# Minibinder design against a bacterial metal-dependent hydrolase

The target is a metal-dependent hydrolase from bacteria.

Target sequence: MILFIDQTYFIDTEKFFDVSIGLKNNSENPRAWYVDFPVIEPVRTATFVGSVAEGNAVNFRNITFNPHGHGTHIECLGHVTETVYSVNELFKDYFLRARLISLQPSTVFNKEFQEQDLVILKEHLEKTISSETECLMIRTLPNSEDKKHRNYSNTNFPYLHQDCVKVLDQLNVKHLIVDLPSVDREVDNGVLAFHKSFWKTNTDAPRFDRTITEFAYFPDEMPDGEYFLNMQVAPIENDAVPCRPLLFPVLNK

Starting binder sequence: MEGLDPDDLDNVKQFIEMFEQQLEEIEQAYENGDISKQTYISQKATVGQYLNMFENYYDVLAAAQASGSDEGKKKLFRARRNFISYLKYGFR

Predicted starting complex, target first:
């Protein structure tokens, strides 16, 4: 089906990229933060087994997972605030213009932790982005398909330097999507510098309208450039929830 | 964490065995009807995260002690710092 997004641009609803990673109850699921795999199992009581294979009329399973540790999720500032806020309460931007860029993190010596970090610097953004965008998507290079199954625990995975927020502010970015388990350093002694800067949680004007999506995967077939985003979100009252970002190439008449 | 010496391989292994014992106790308590399904799931997930973290650290510590190399000592120094940070500041 062809949908016009304005008088000039349109999308084909059958031509899109799904940048989510599906949740699985096995080692094909990615992980971070030392979590075990998601659990998907039948309800069991003394008189009921929610499994057709075990003789029940229907399958009836519980699912246990951690949004931050098990896959593609969208989060609001409630992730780092004492006051409870939820994505279901705050996120209303289901259709957005989005831009994909691909960045090679730089190796930077970290004096506090005495090790070499892989860091996305503000200079990477300044060099690549010259115009405003509602949603910025960052593919980190190298872009292995292994990202869809990787255990990120204790890997010192790449992160964004907090000064990147200055560039995102100048470009009026409200939503950020990354193919990393976190925008902050894996071990940071609880500082959460990027999260707090992006959401302005230490100020009198917190950004309730900003979200971060983590654990996306941008396949190599998906070129850098402009997309129309439909952000599929489960309506769960939590600071982070599973999401399914659908990216439609923007076409011109 | 009370009683933890992160430079003592046998002490770290004792914590691993403690977490393994806790997982067995959680399993038995659920099978016996002593805890709810919700409590079982929560406790198993939490203890499982700590067990995974301690096993990872144990492997680095054991490898460093076996090799005695400068490179092994540097890897241990970083791993120990990260391990202590996780213990103090938690998961996120």
């Amino acid at each position: 089906m062809i949908l016009f997004i304005d008088q000039t641009y349109f999308i084909d609803t059958e031509k899109f990229f799904d940048v989510s990673i599906g949740l699985k109850n096995n080692s094909e699921n990615p992980r971070a933060w030392y979590v075990d795999f998601p659990v998907i199992e039948p309800v069991r009581t003394a008189t009921f087994v929610g499994s057709v294979a075990e003789g029940n009329a229907v399958n009836f399973r519980n699912i246990t997972f951690n949004p931050h540790g098990h896959g593609t999720h969208i989060e609001c500032l409630g992730h780092v605030t004492e006051t409870v806020y939820s994505v279901n309460e705050l996120f209303k931007d289901y259709f957005l213009r989005a831009r994909l860029i691909s960045l090679q993190p730089s190796t930077v010596f970290n004096k506090e932790f005495q090790e070499q970090d892989l860091v996305i610097l503000k200079e990477h953004l300044e060099k690549t982005i010259s115009s405003e965008t509602e949603c910025l998507m960052i593919r980190t290079l190298p872009n292995s398909e292994d990202k869809k199954h990787r255990n990120y625990s204790n890997t010192n995975f790449p992160y964004l330097h907090q000064d990147c927020v200055k560039v995102l502010d100048q470009l009026n970015v409200k939503h950020l999507i990354v193919d990393l388990p976190s925008v902050d350093r894996e071990v940071d002694n609880g500082v959460l510098a990027f999260h707090k800067s992006f959401w302005k949680t230490n100020t009198d004007a917190p950004r309730f309208d900003r979200t971060i999506t983590e654990f996306a995967y941008f396949p190599d077939e998906m070129p850098d450039g402009e997309y129309f985003l439909n952000m599929q979100v489960a309506p769960i009252e939590n600071d982070a929830v599973p999401c399914r970002p659908l990216l439609f190439p923007v076409l011109n008449k | 964490m009370e009683g933890l010496d992160p430079d003592d391989l046998d002490n770290v292994k004792q914590f691993i065995e403690m977490f393994e014992q806790q997982l067995e106790e959680i399993e038995q308590a659920y099978e016996n009807g002593d805890i709810s399904k919700q409590t079982y799931i929560s406790q198993k997930a939490t203890v499982g995260q700590y067990l995974n973290m301690f096993e990872n650290y144990y492997d680095v510590l054991a490898a460093a002690q076996a090799s005695g190399s400068d490179e092994g000592k540097k890897k241990l120094f970083r791993a120990r710092r990260n391990f202590i940070s996780y213990l103090k500041y938690g998961f996120r």

All structures here are computed, and every effect on binding is a prediction that no experiment has tested.

## Trial 1: F91Y

The mutation F91Y, in the binder's C-terminal loop, is predicted to impair binding, so the starting design remains the reference. Phenylalanine rests against target W33 and Y34, whereas tyrosine only grazes W33, and binder Y86 also loses contact with W33. The added hydroxyl may fit poorly against this aromatic pair.

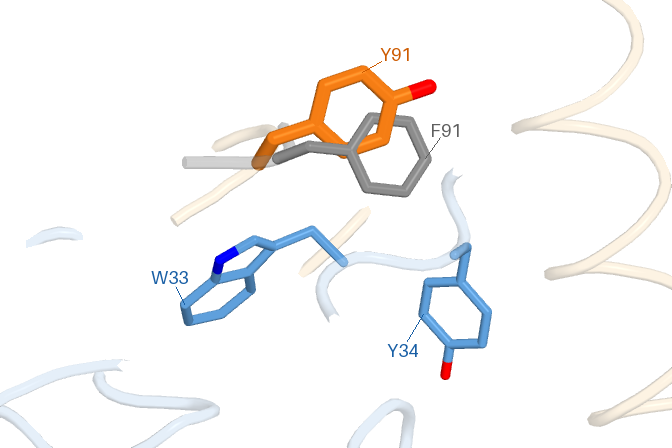
F91Y beside target W33 and Y34, with the old side chain in gray, the new one in orange and target residues in blue. Here and below, any dashes link polar atoms that lie close in one sampled model; the description keeps to bonds found in a majority of the models.

## Trial 2: Y89S

On binder helix 3, Y89S is expected to reduce affinity and is dropped. Tyrosine lies across target loop residues N189 and G190, while serine reaches only N189. A broad ring probably covers the backbone at this glycine better than a short side chain can.

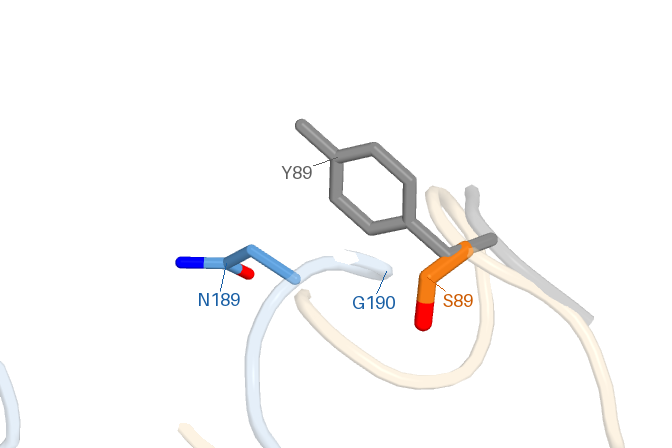
Y89S with target N189 and G190.

## Trial 3: N56F

With N56F on helix 2, the design is more likely to bind, by the model, and becomes the reference. Asparagine touches target Y34 and hydrogen-bonds to target N154. Phenylalanine gives up that bond but packs against both residues, suggesting that a well-fitted ring is worth more here than the polar link.

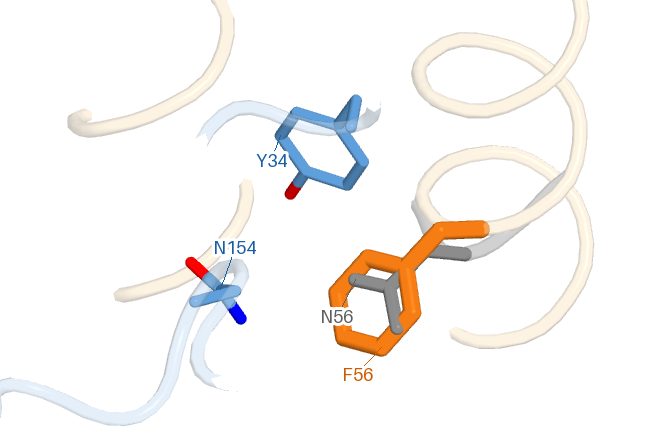
N56F with target Y34 and N154.

## Trial 4: R81Q

R81Q, on helix 3, is predicted to improve binding and joins N56F in the reference. Arginine forms a salt bridge with target E115 but also sits near the positive charge of target R185. Neutral glutamine has neither interaction, yet keeps the packing and backbone hydrogen bond with target F113.

Binder R78 now pairs with E115 and touches target N154, and binder F77 meets target Q114. In exchange, binder I41 leaves target T64, and binder Y86 loses a hydrogen bond to target E186 and packing with V187. Relief of charge repulsion, with R78 taking over the salt bridge, plausibly explains the gain.

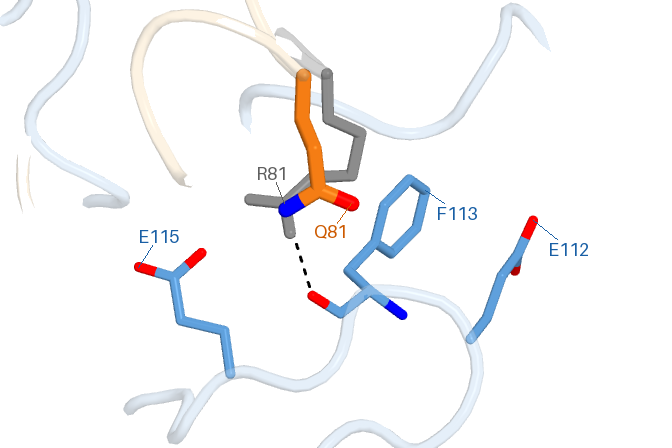
R81Q with target E112, F113 and E115.

## Trial 5: R78H

The helix 3 mutation R78H makes the design less likely to bind, by the model, and is not kept. Histidine still lies against target E115, N154 and N156, but trades the E115 salt bridge for a hydrogen bond and loses the bond to the target T155 backbone. A new hydrogen bond from binder Q81 to E115 apparently cannot make up for arginine's charge and reach.

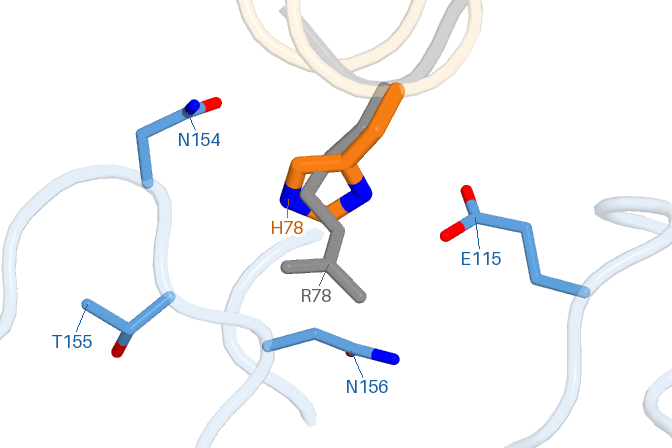
R78H with target E115, N154, T155 and N156.

## Trial 6: Y86H

Y86H, also on helix 3, is expected to enhance affinity and is carried forward with N56F and R81Q. Tyrosine contacts target W33 and Y34 and bonds to the target E186 backbone, while histidine keeps only Y34. Its binder neighbors gain, however: N82 hydrogen-bonds to target E186, Y89 reaches target G190, and F91 meets W33. Replacing tyrosine may let them settle more closely against the target.

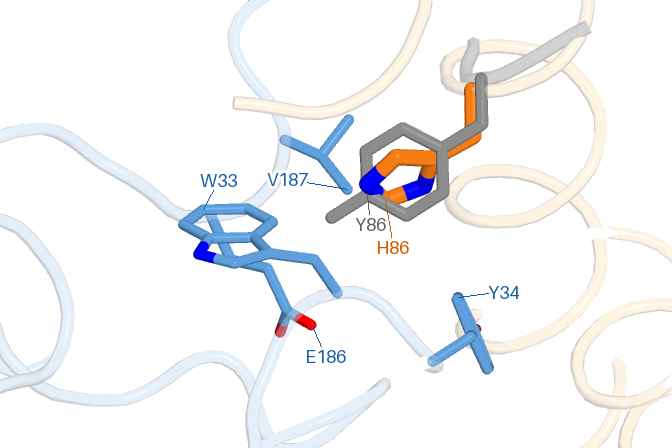
Y86H with target W33, Y34, E186 and V187.

## Trial 7: R78K

R78K is predicted to impair binding severely, and arginine stays. Lysine touches target E115 without a salt bridge, and the contacts with target N154, T155 and N156 disappear. Binder N82 also loses its hold on target Y34 and N154. Positive charge alone seems insufficient, probably because arginine's flat guanidinium group can engage a carboxylate and a backbone carbonyl together.

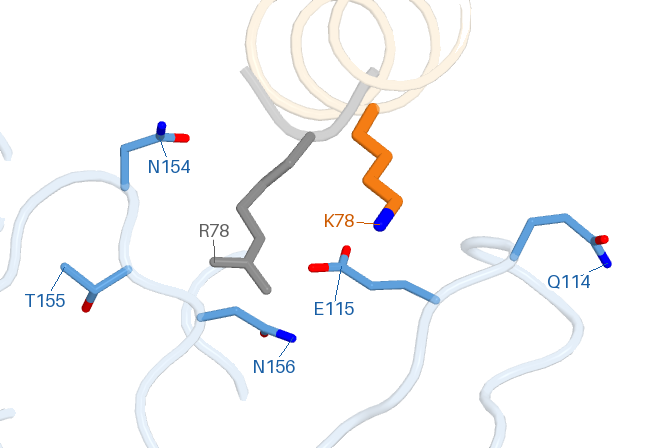
R78K with target Q114, E115, N154, T155 and N156.

## Trial 8: Q81K

After Q81K, the design is far less likely to bind, by the model, so the reference keeps glutamine. Lysine still leans on target F113, but the backbone hydrogen bond moves to target E112. Binder R78 disengages from target N154, T155 and N156, although binder N82 gains a bond to N154. With arginine and lysine both faring worse than glutamine, positive charge appears unwelcome at position 81.

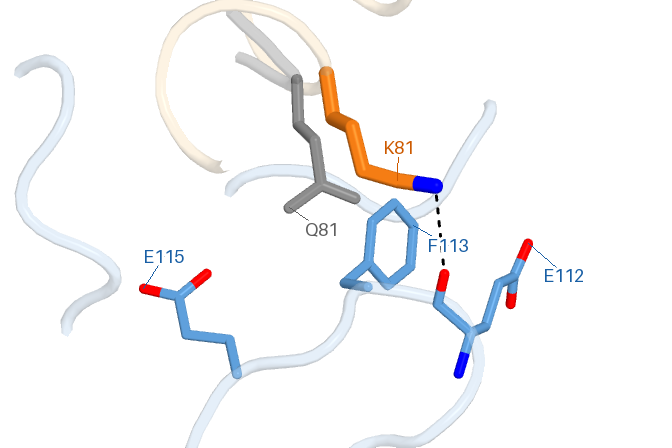
Q81K with target E112, F113 and E115.

## Trial 9: H86F

H86F leaves predicted binding about the same, and histidine is retained. Phenylalanine adds packing with target W33 and E186 to the existing Y34 contact, while binder F91 loses W33, so the changes may cancel. Since phenylalanine matches histidine, tyrosine's drawback may be its hydroxyl more than the size of its ring.

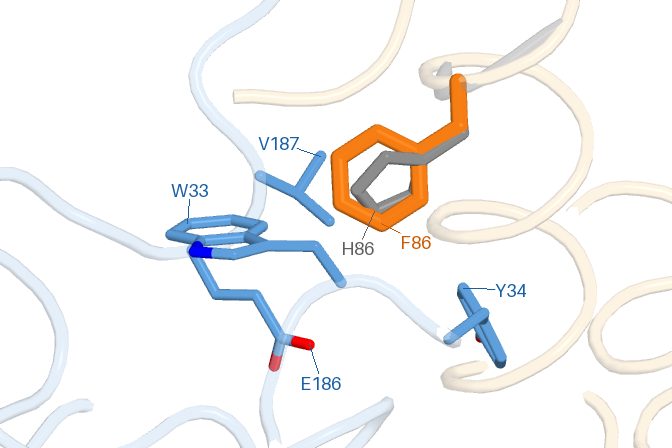
H86F with target W33, Y34, E186 and V187.

## Trial 10: K37S

On helix 2, K37S is expected to have little effect on affinity and is not adopted. The lysine forms a salt bridge with target E41 in the starting design, but in the reference it only brushes target E41 and N62. Serine makes no lasting contact, and there seems to be little here to lose.

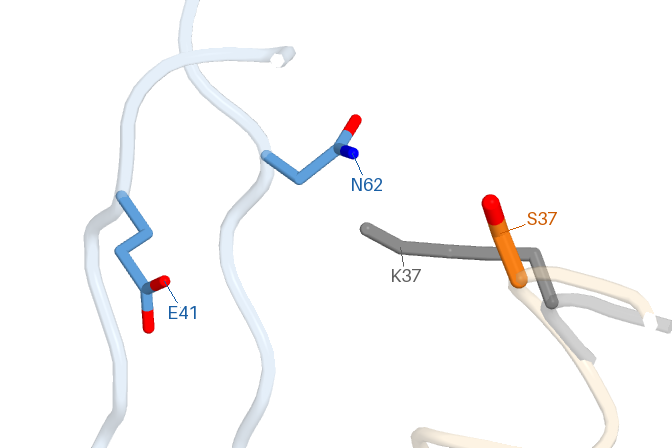
K37S with target E41 and N62.

## Trial 11: F56D

F56D is expected to reduce affinity, leaving the reference unchanged. Aspartate stays against target Y34 but no longer reaches target N154. Binder R78 loses N154 and its bond to the target T155 backbone, and binder N82 loses packing with Y34. A short, charged side chain probably supports this cluster less well than the phenyl ring.

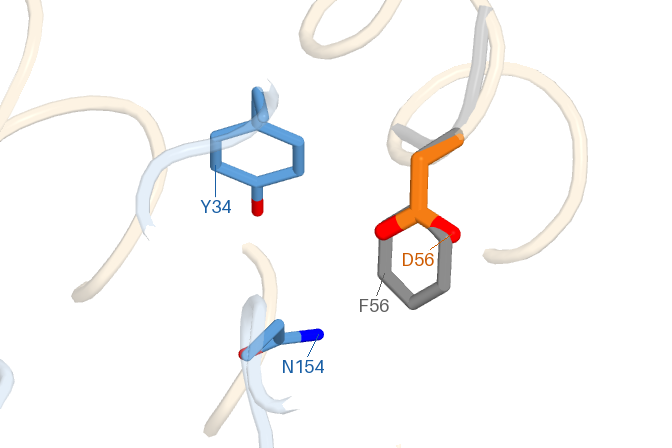
F56D with target Y34 and N154.

## Trial 12: N82S

Shortening a helix 3 side chain with N82S is predicted to impair binding, so asparagine remains. It hydrogen-bonds to target Y34 and E186 while nestling against target Y34, N154 and V187. Serine offers only a bond to N154, and binder R78 lets go of target N154, T155 and N156. The amide appears to bridge target loops that serine is too short to span.

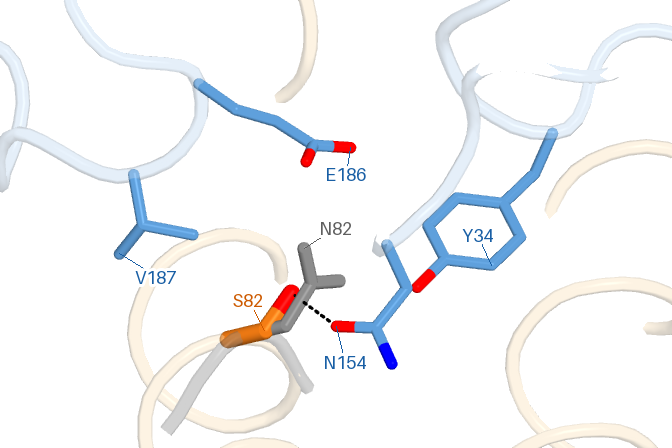
N82S with target Y34, N154, E186 and V187.

## Trial 13: F56W

F56W makes the design much less likely to bind, by the model, and is discarded. Tryptophan touches target Y34 and N154 just as phenylalanine does, so its own contacts do not explain the drop. Binder R78, however, loses target N154, T155 and N156. The bulkier indole may crowd this region, which, together with the aspartate result, suggests a narrow tolerance for size.

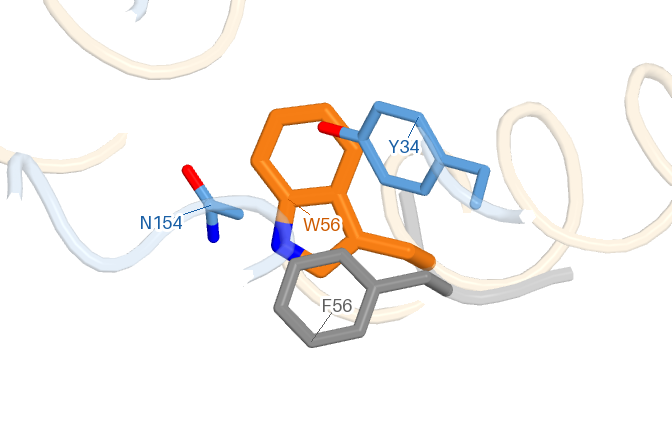
F56W with target Y34 and N154.

## Trial 14: M53L

With M53L on helix 2, expected affinity is essentially unchanged, and the reference keeps methionine. Both side chains rest against target Y34, so either of these similarly sized hydrophobic residues seems adequate.

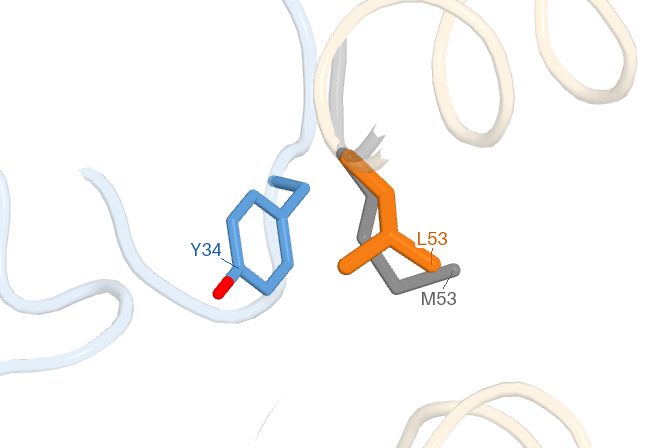
M53L with target Y34.

## Trial 15: R92N

At the binder's C-terminus, R92N is predicted neither to improve nor to impair binding appreciably, and arginine is kept. Both residues contact target W33 and L192. Asparagine replaces the salt bridge to target D188 with a hydrogen bond and loses the bond to the target R185 backbone, while its own backbone bonds to target H79. These exchanges may roughly balance.

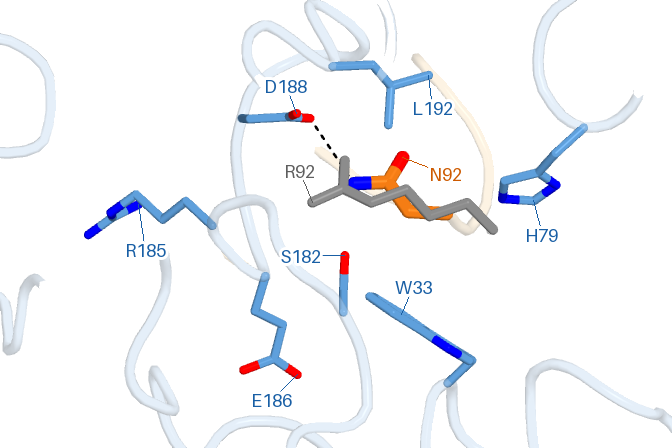
R92N with target W33, H79, R185, D188 and L192 among the surrounding residues.

## Final design and what the target favors

The best design carries N56F, R81Q and Y86H. It is far more likely to bind than the starting design, by the model, and its interface is predicted with confidence.

Final binder sequence: MEGLDPDDLDNVKQFIEMFEQQLEEIEQAYENGDISKQTYISQKATVGQYLNMFEFYYDVLAAAQASGSDEGKKKLFRARQNFISHLKYGFR

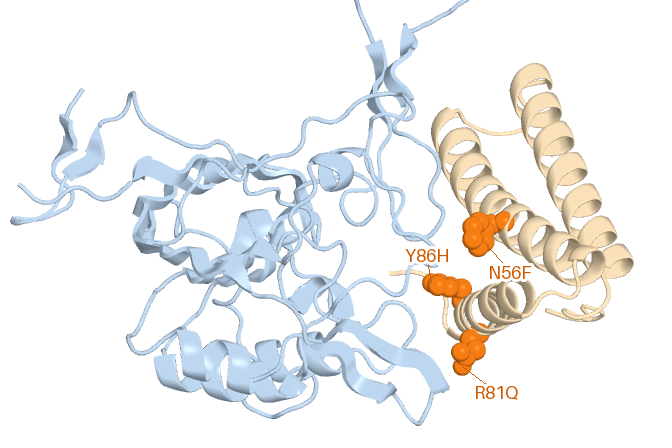
The final complex, with the target in pale blue, the binder in pale orange and the side chains changed by N56F, R81Q and Y86H as orange spheres.

The predictions favor a binder that surrounds target W33 and Y34 with well-fitted side chains and ties into neighboring loops through specific polar groups. For packing, they favor phenylalanine at binder positions 56 and 91, histidine or phenylalanine at 86, methionine or leucine at 53, and tyrosine at 89 over target N189 and G190. Binder Q49 and N52 also hydrogen-bond to the loop bearing W33 and Y34, though no trial tests them.

For polar contacts, the predictions favor arginine at binder position 78 to link target E115 with the T155 backbone, neutral glutamine at 81 beside target F113, and asparagine at 82 between target Y34 and E186. Binder positions 37 and 92 tolerate the neutral replacements tried.

In the binder, the predictions disfavor positive charge at 81, tyrosine at 86 or 91, serine at 82 or 89, aspartate or tryptophan at 56, and histidine or lysine at 78. Every large predicted loss coincides with position 78 releasing target N154, T155 and N156, so mutations nearby are best judged by whether that grip survives as well as by their own contacts.